Q: What is the target?

A: An ArnR1-like winged helix-turn-helix domain protein from the TACK group of archaea, or possibly one domain of it. The site is mostly helical, mixing greasy and polar side chains.

Q: The target sequence is MKYRSRTDITAQILEAANGGVTKTKIMYKAFLSYAQLKEYLTVLVENKLLEYIEGEQIYKTTDKGNRFLKIYNQIGEYVAPDLEK

The starting binder, a nanobody numbered sequentially along its chain, is EVQLQASGGGFVQPGGSLRLSCAASGYTESLLAVGWFRQAPGKEREFVSAILLLFSDSTYYADSVKGRFTISRDNSKNTVYLQMNSLRAEDTATYYCAPPSPDGRRPRPEDSDYWGQGTQVTVSS

The two are predicted to dock like this:
Amino acid sequence: MKYRSRTDITAQILEAANGGVTKTKIMYKAFLSYAQLKEYLTVLVENKLLEYIEGEQIYKTTDKGNRFLKIYNQIGEYVAPDLEK
Amino acid sequence: EVQLQASGGGFVQPGGSLRLSCAASGYTESLLAVGWFRQAPGKEREFVSAILLLFSDSTYYADSVKGRFTISRDNSKNTVYLQMNSLRAEDTATYYCAPPSPDGRRPRPEDSDYWGQGTQVTVSS
């Protein structure tokens, strides 16, 4: 848990925000400080992996964000193929 | 649609180095990752390395190349590199770079439209 890459944290945020979620819930689910949360949400919205729905004050993982999650999991299979043995 | 083209292969002696290039064109805005794969004659295509293209690029390597190969990206260009050091005869293969599969499944070796042309690396005395 102590050694999460920025990509691992991104995946956790995108998983948490599928279906739409408040920023406070993202913070708890992804174990982020407020400063980290603000940084990640800004970058993920700018890169269109996450969208902010202002009227509802929620963040929702986009189709691009879900493509990222699929790729992230695919790479995990390539680098850990012994799971299939 | 994004298209990737591998280049930079050649002949090299054992212990030598080569740098492969993977140039991206088309709808590169949608490109989230690049993977390197290789295939020697009579063998199955195998994973070599991958890079996730985000604000904090993440790199991944097969155990057989870890410590010898480095994947990287040029920030100003749509190009991914595979720096291959301490080359061995067993690294001889055709090398391919590929985007993530569009349907999320692992592409098969016979999917030639997906893999495109590769670049030959030959390591021999």

How do they meet?

A: The binder's CDR loops and framework lie against a target helix bearing Phe68, Ile71, Ile75 and Tyr78, and CDR2 also reaches Arg6, Thr7 and Val43. Every structure and every gain, loss or tie here is computed, not measured. Each trial changes the binder and is compared with the parent, the best design so far. Contact partners belong to the target unless marked otherwise.

Q: How does phenylalanine 55 to tryptophan, in CDR2, look for binding?

A: Promising: predicted binding improves. Phe55 touches Arg6 and Val43. Tryptophan keeps both, adds Thr7 and Tyr40, and hydrogen-bonds to Thr10 and the Arg6 backbone. A larger ring with a hydrogen-bond donor seems to suit this partly polar patch. This becomes the parent.

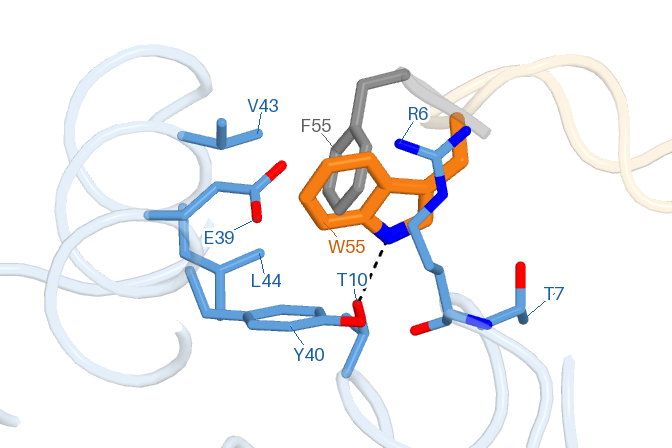
Phenylalanine 55 to tryptophan near Arg6, Thr10 and Tyr40, with the old side chain gray, the new orange and target residues blue. Dashes in these pictures mark polar contacts in a single prediction; some don't hold up in repeat predictions, and the text doesn't count them.

Q: Leucine 52 to tyrosine, also in CDR2: good idea or bad?

A: Bad idea; predicted binding drops. Tyrosine adds Ile71 and Tyr72 to leucine's Thr7, Phe68 and Ile75, but the binder's Leu54 loses Leu49 and Phe68. The ring may crowd out its neighbor.

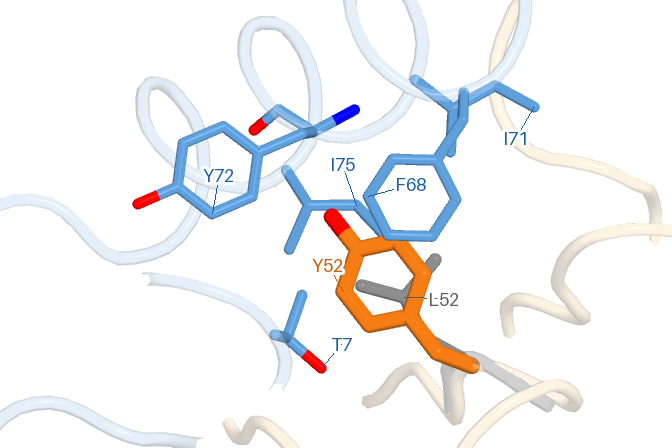
Leucine 52 to tyrosine beside Phe68, Ile71 and Tyr72.

Q: Will leucine 54 to isoleucine, with proline 100 to leucine in CDR3, bind worse?

A: No, about equally in the model. Ile54 keeps Asn47 and Phe68 but loses Leu49, Leu100 covers Ile71 and Ile75 as proline does, and the binder's Pro102 gains Arg67. These greasy swaps seem to balance, and the parent stays.

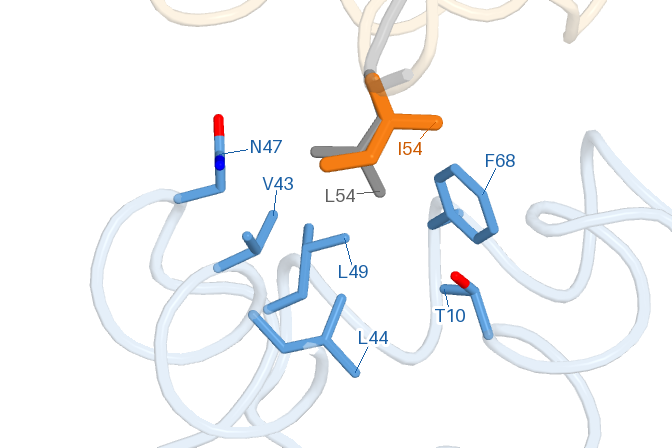
Leucine 54 to isoleucine near Asn47, Leu49 and Phe68.

Q: Up, down or flat for proline 100 to alanine with arginine 105 to threonine?

A: Down, by prediction. Ala100 keeps Ile71 but loses Ile75, and Thr105 gives up arginine's backbone hydrogen bond with Gln74. Either loss could loosen CDR3.

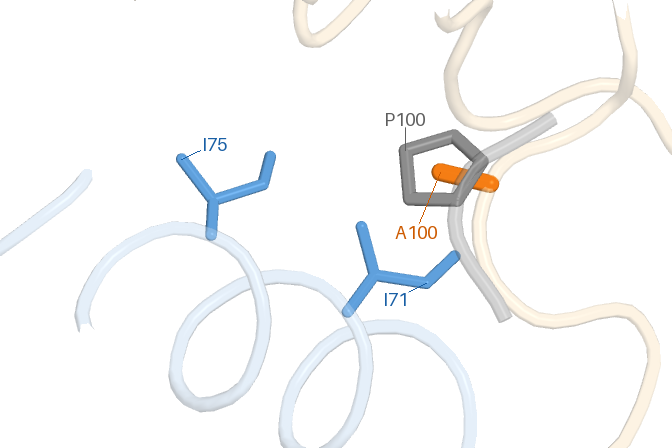
Proline 100 to alanine beside Ile71 and Ile75.

Q: Does leucine 32 to proline, in CDR1, with serine 56 to alanine, in CDR2, retain less affinity?

A: Yes, far less is predicted. Leu32 spans Lys64, Arg67, Phe68 and Ile71, while proline reaches only Ile71. Ala56 loses just a faint touch on Arg6, so the short, rigid proline is the likelier cause, though it isn't tested alone.

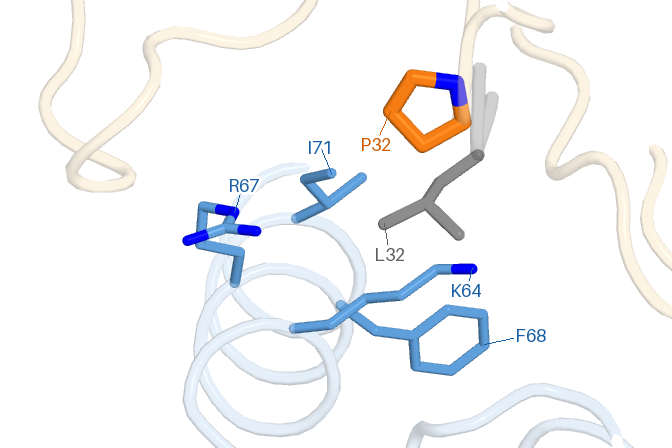
Leucine 32 to proline near Lys64, Arg67, Phe68 and Ile71.

Q: Would leucine 52 to asparagine with proline 100 to tyrosine make a stronger or weaker candidate?

A: Much weaker, the model suggests, and it cannot place the binder reliably. Both original residues touch Ile75. A polar amide or a bulky ring might disrupt that greasy contact.

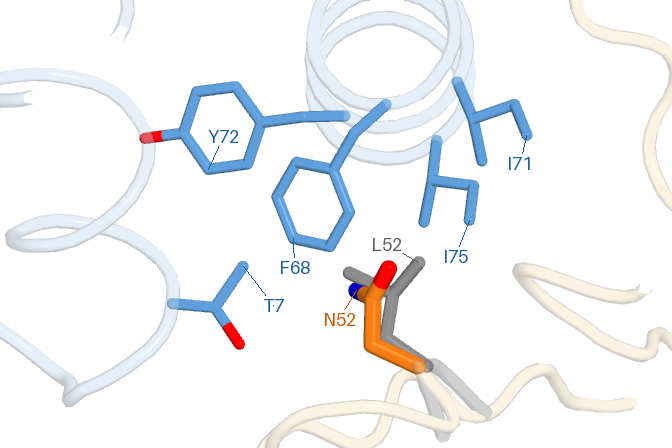
Leucine 52 to asparagine near Thr7, Phe68 and Ile75.

Q: How does glutamate 29 to aspartate, in CDR1, with serine 58 to glycine, in CDR2, look?

A: Promising: computed binding improves. Residue 29 only grazes Lys64 either way. Gly58 surrenders serine's hydrogen bond to Thr7, yet the binder's Leu52 gains Ile71 and Tyr72, and its Asp57 gains Ser5. Glycine may let the loop settle closer, though neither change is isolated. Both join the parent.

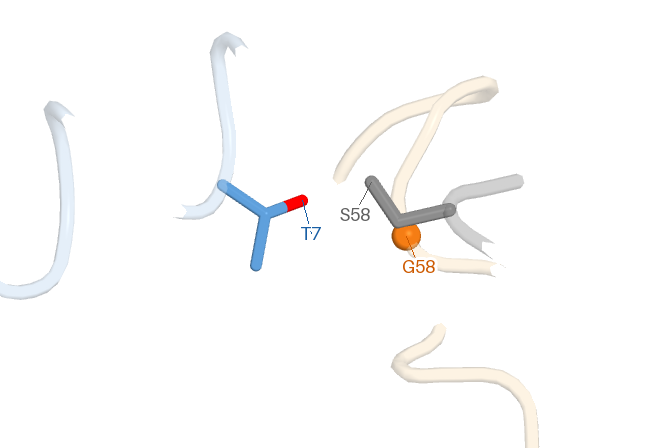
Serine 58 to glycine beside Thr7.

Q: Alanine 33 to asparagine, in CDR1, with leucine 52 to tyrosine: good idea or bad?

A: Bad idea; predicted binding falls steeply, with no trustworthy arrangement of the complex. Tyr52 is already unfavorable in an earlier parent, and asparagine may add strain where the small Ala33 skims the greasy Ile71.

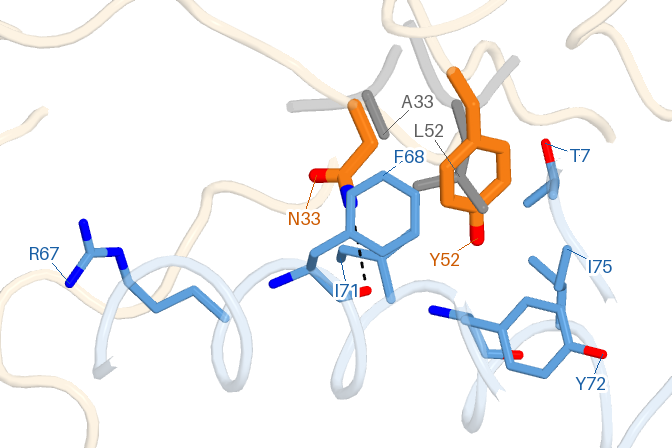
Leucine 52 to tyrosine and alanine 33 to asparagine near Phe68 and Ile71.

Q: Will leucine 32 and leucine 54, both to phenylalanine, bind worse?

A: Yes, worse by prediction. Phe32 keeps leucine's partners, and Phe54 trades Thr10 for Val43 and Leu44. The contacts don't explain the drop; perhaps rigid rings fit less comfortably around Phe68.

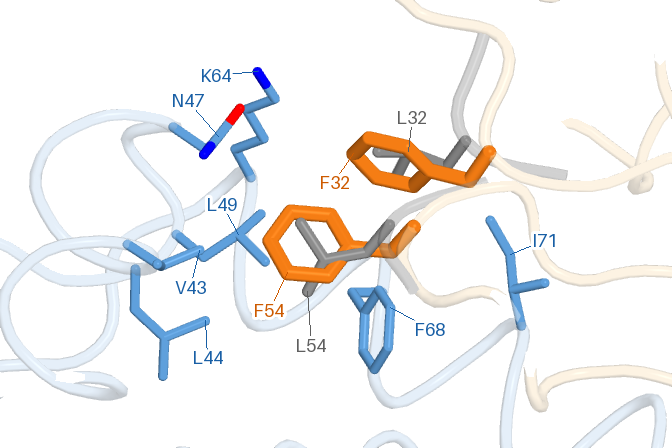
Leucines 54 and 32 to phenylalanine near Val43, Leu44 and Phe68.

Q: Up, down or flat for tryptophan 55 to arginine?

A: Far down, in the model. Arginine forms a salt bridge with Glu46 but forfeits tryptophan's packing and hydrogen bonds, and the binder's Asp57 loses Ser5 and the Thr7 backbone. A charge pair apparently cannot replace the ring.

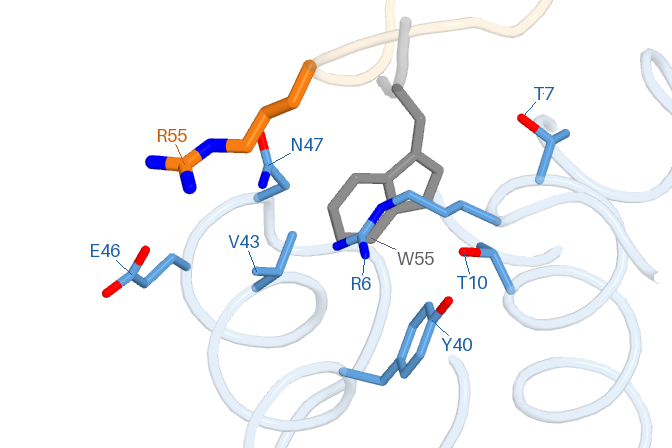
Tryptophan 55 to arginine near Arg6, Tyr40 and Glu46.

Q: Does arginine 106 to lysine, in CDR3, retain less affinity?

A: No, predicted affinity is about the same. Arginine rests against Tyr78 and lysine only brushes it, so that contact seems to matter little. The parent keeps arginine.

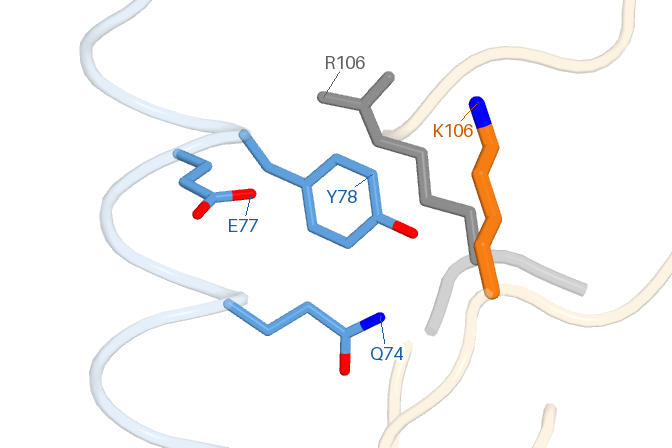
Arginine 106 to lysine near Gln74, Glu77 and Tyr78.

Q: Stronger or weaker with aspartate 57 to glycine, in CDR2, and serine 101 to glycine, in CDR3?

A: Much weaker, the predictions say. Asp57 touches Ser5 and hydrogen-bonds to the backbone of Arg6 and Thr7 and to Thr7's side chain. Glycine loses all this, and the binder's Phe47, Ala50 and Leu52 shed contacts too. Gly101 loses only a graze of Gln74, so suspicion falls on position 57.

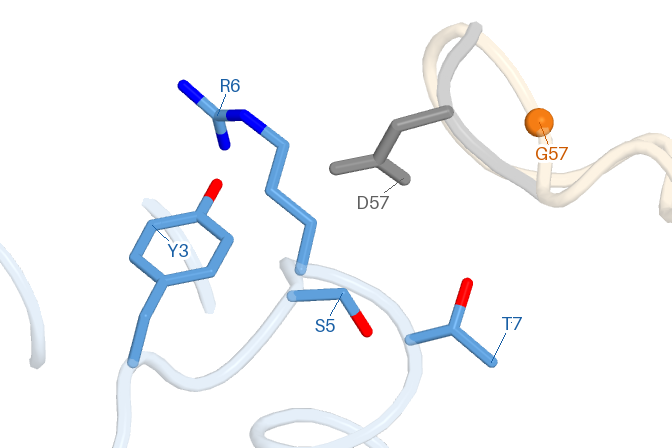
Aspartate 57 to glycine beside Ser5, Arg6 and Thr7.

Q: How does leucine 54 to isoleucine with aspartate 57 to serine look?

A: Very poor; predicted binding deteriorates sharply. Ile54 trades Thr10 for Val43. Ser57 merely skims Arg6, and the binder's Trp55 loses its Arg6 hydrogen bond, although its Tyr60 gains one to Thr7. With Ile54 tolerated in an earlier pair, the missing carboxylate is the likelier cause.

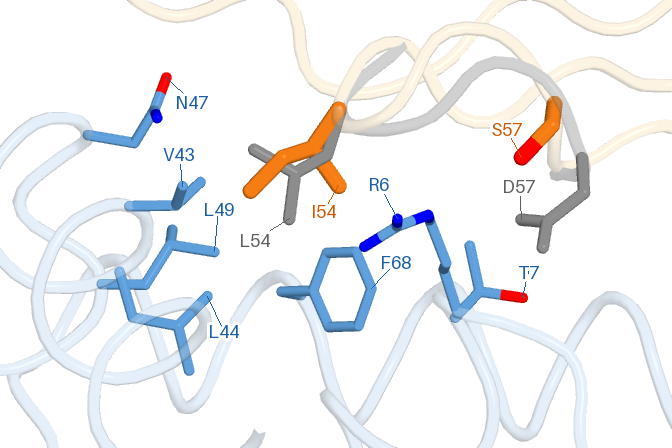
Leucine 54 to isoleucine and aspartate 57 to serine near Arg6, Thr7 and Phe68.

Q: Aspartate 57 to tyrosine: good idea or bad?

A: Bad idea; predicted binding plunges, and no dependable binding position emerges. This change isolates position 57. Backbone NH groups at the start of a helix welcome a compact negative group, which probably explains why glycine, serine and tyrosine variants all fare badly.

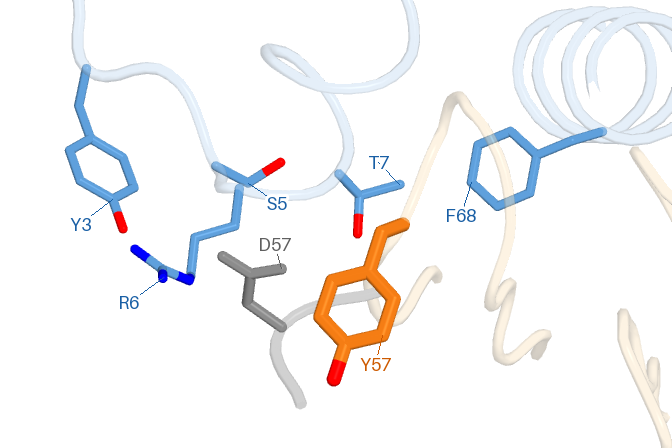
Aspartate 57 to tyrosine, laid onto the parent's pose, near Ser5, Arg6 and Thr7.

Q: Will glutamate 110 to aspartate, in CDR3, bind worse?

A: No, about equally by prediction. Neither side chain makes lasting contact with the target, and the charge is preserved. The parent stays.

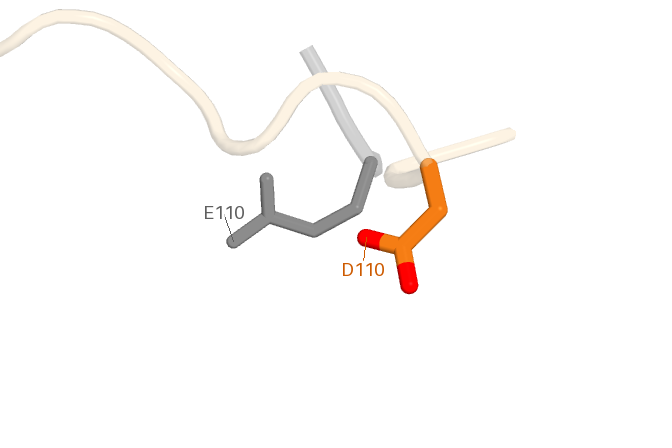
Glutamate 110 to aspartate, with no target residue close enough to draw.

Q: Up, down or flat for leucine 52 to valine with arginine 105 to tyrosine?

A: Flat, as computed. Valine keeps Thr7 and Phe68 but loses Ile71, Tyr72 and Ile75, and the binder's Asp57 loses its bonds to Thr7. Tyr105 swaps the Gln74 hydrogen bond for contact with Ile75 and Tyr78, which may compensate. Neither is kept.

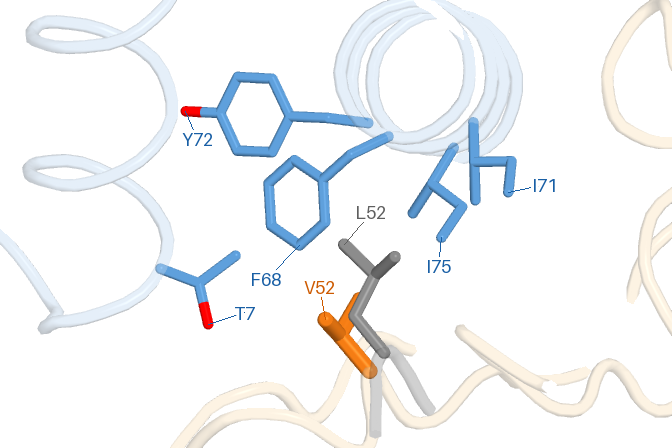
Leucine 52 to valine near Phe68, Tyr72 and Ile75.

Q: Does leucine 52 to tryptophan retain less affinity?

A: Yes, less is predicted. Tryptophan has leucine's partners, but the binder's Leu54 loses Leu49 and Phe68, and its Asp57 loses the Thr7 backbone. Its Asp29 gains a backbone hydrogen bond with Lys64, evidently not enough. As with tyrosine, bulk seems to displace neighbors.

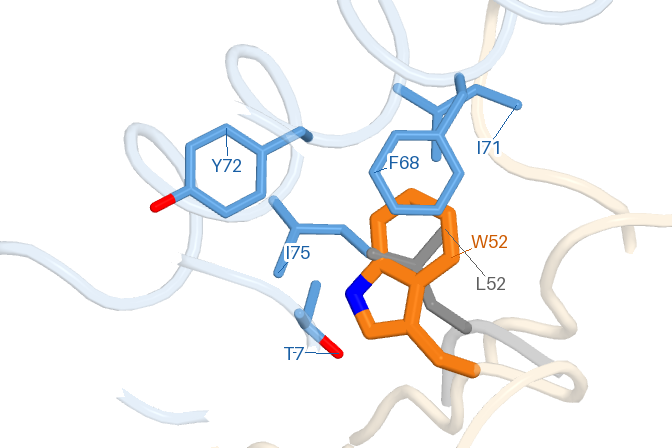
Leucine 52 to tryptophan beside Phe68, Ile71 and Tyr72.

Q: Stronger or weaker with aspartate 103 and proline 107, in CDR3, both to alanine?

A: Stronger, the model suggests. Neither original holds onto the target, and Ala107 doesn't either, but Ala103 meets Lys70. The binder's Ala33 gains Ile71 and its Ser101 gains Ile71 and Gln74, while its Leu54 leaves Leu49 and its Arg106 leaves Tyr78. Either change might help CDR3 settle against the helix. Both join the parent.

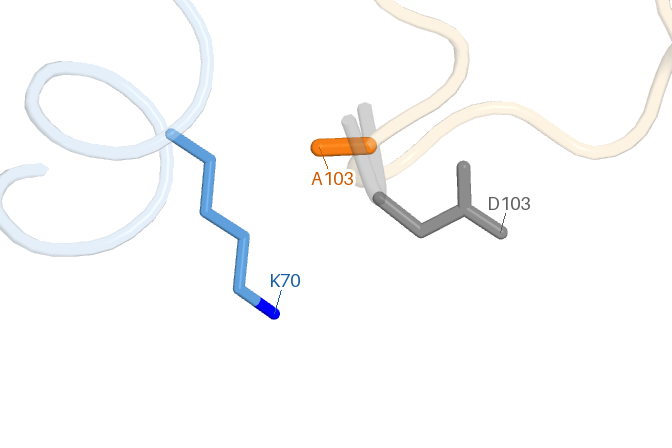
Aspartate 103 to alanine beside Lys70.

Q: How does leucine 52 to serine with serine 101 to valine look?

A: Very poor; predicted binding deteriorates greatly. Val101 keeps Ile71 and Gln74, while Ser52 abandons leucine's broad greasy contact and only grazes Thr7 and Phe68. The binder's Ala33 also loses Ile71. The small polar residue at 52 is the likelier cause, and the parent stays.

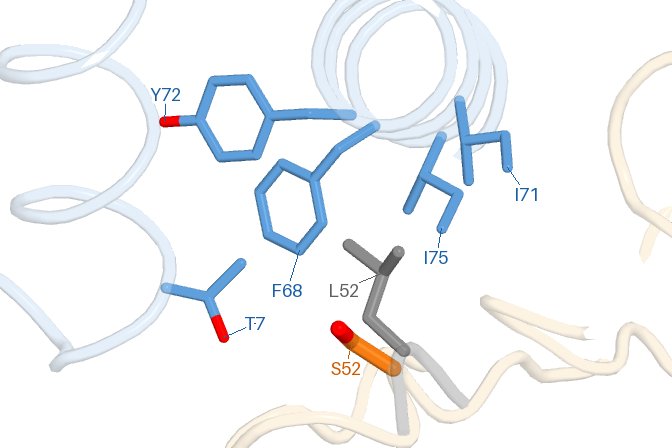
Leucine 52 to serine near Phe68, Ile71 and Ile75.

Q: Which design is best overall?

A: The one carrying phenylalanine 55 to tryptophan, glutamate 29 to aspartate, serine 58 to glycine, aspartate 103 to alanine and proline 107 to alanine. It is predicted to bind far better than the start, with a confidently modelled interface.

Its sequence is EVQLQASGGGFVQPGGSLRLSCAASGYTDSLLAVGWFRQAPGKEREFVSAILLLWSDGTYYADSVKGRFTISRDNSKNTVYLQMNSLRAEDTATYYCAPPSPAGRRARPEDSDYWGQGTQVTVSS

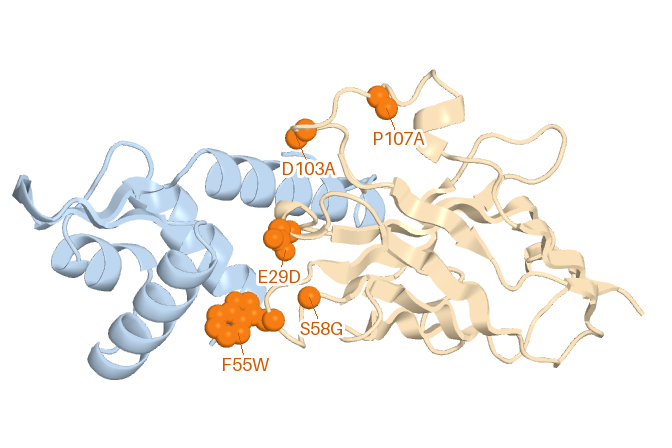
The final complex, target pale blue and binder pale orange, with side chains that differ from the start as orange spheres.

Q: What does this target want from a binder?

A: The predictions favor medium-sized greasy side chains over the target's Phe68, Ile71 and Ile75, supplied by the binder's Leu32, Leu52, Leu54 and Pro100, with framework Phe37 and Phe47 against the target's Tyr78. Around the target's Arg6 and Thr7, they favor a large hydrogen-bonding ring, Trp55, and a compact acid, Asp57. Glycine at binder position 58 and alanines at 103 and 107 look helpful, though only as parts of paired changes, while conservative swaps at 106 and 110 make little difference.

The predictions disfavor large rings at binder position 52, arginine at 55 and replacing Asp57. With less certainty, since the changes come in pairs, they also disfavor small polar residues at 52, proline at 32, and phenylalanines at 32 and 54.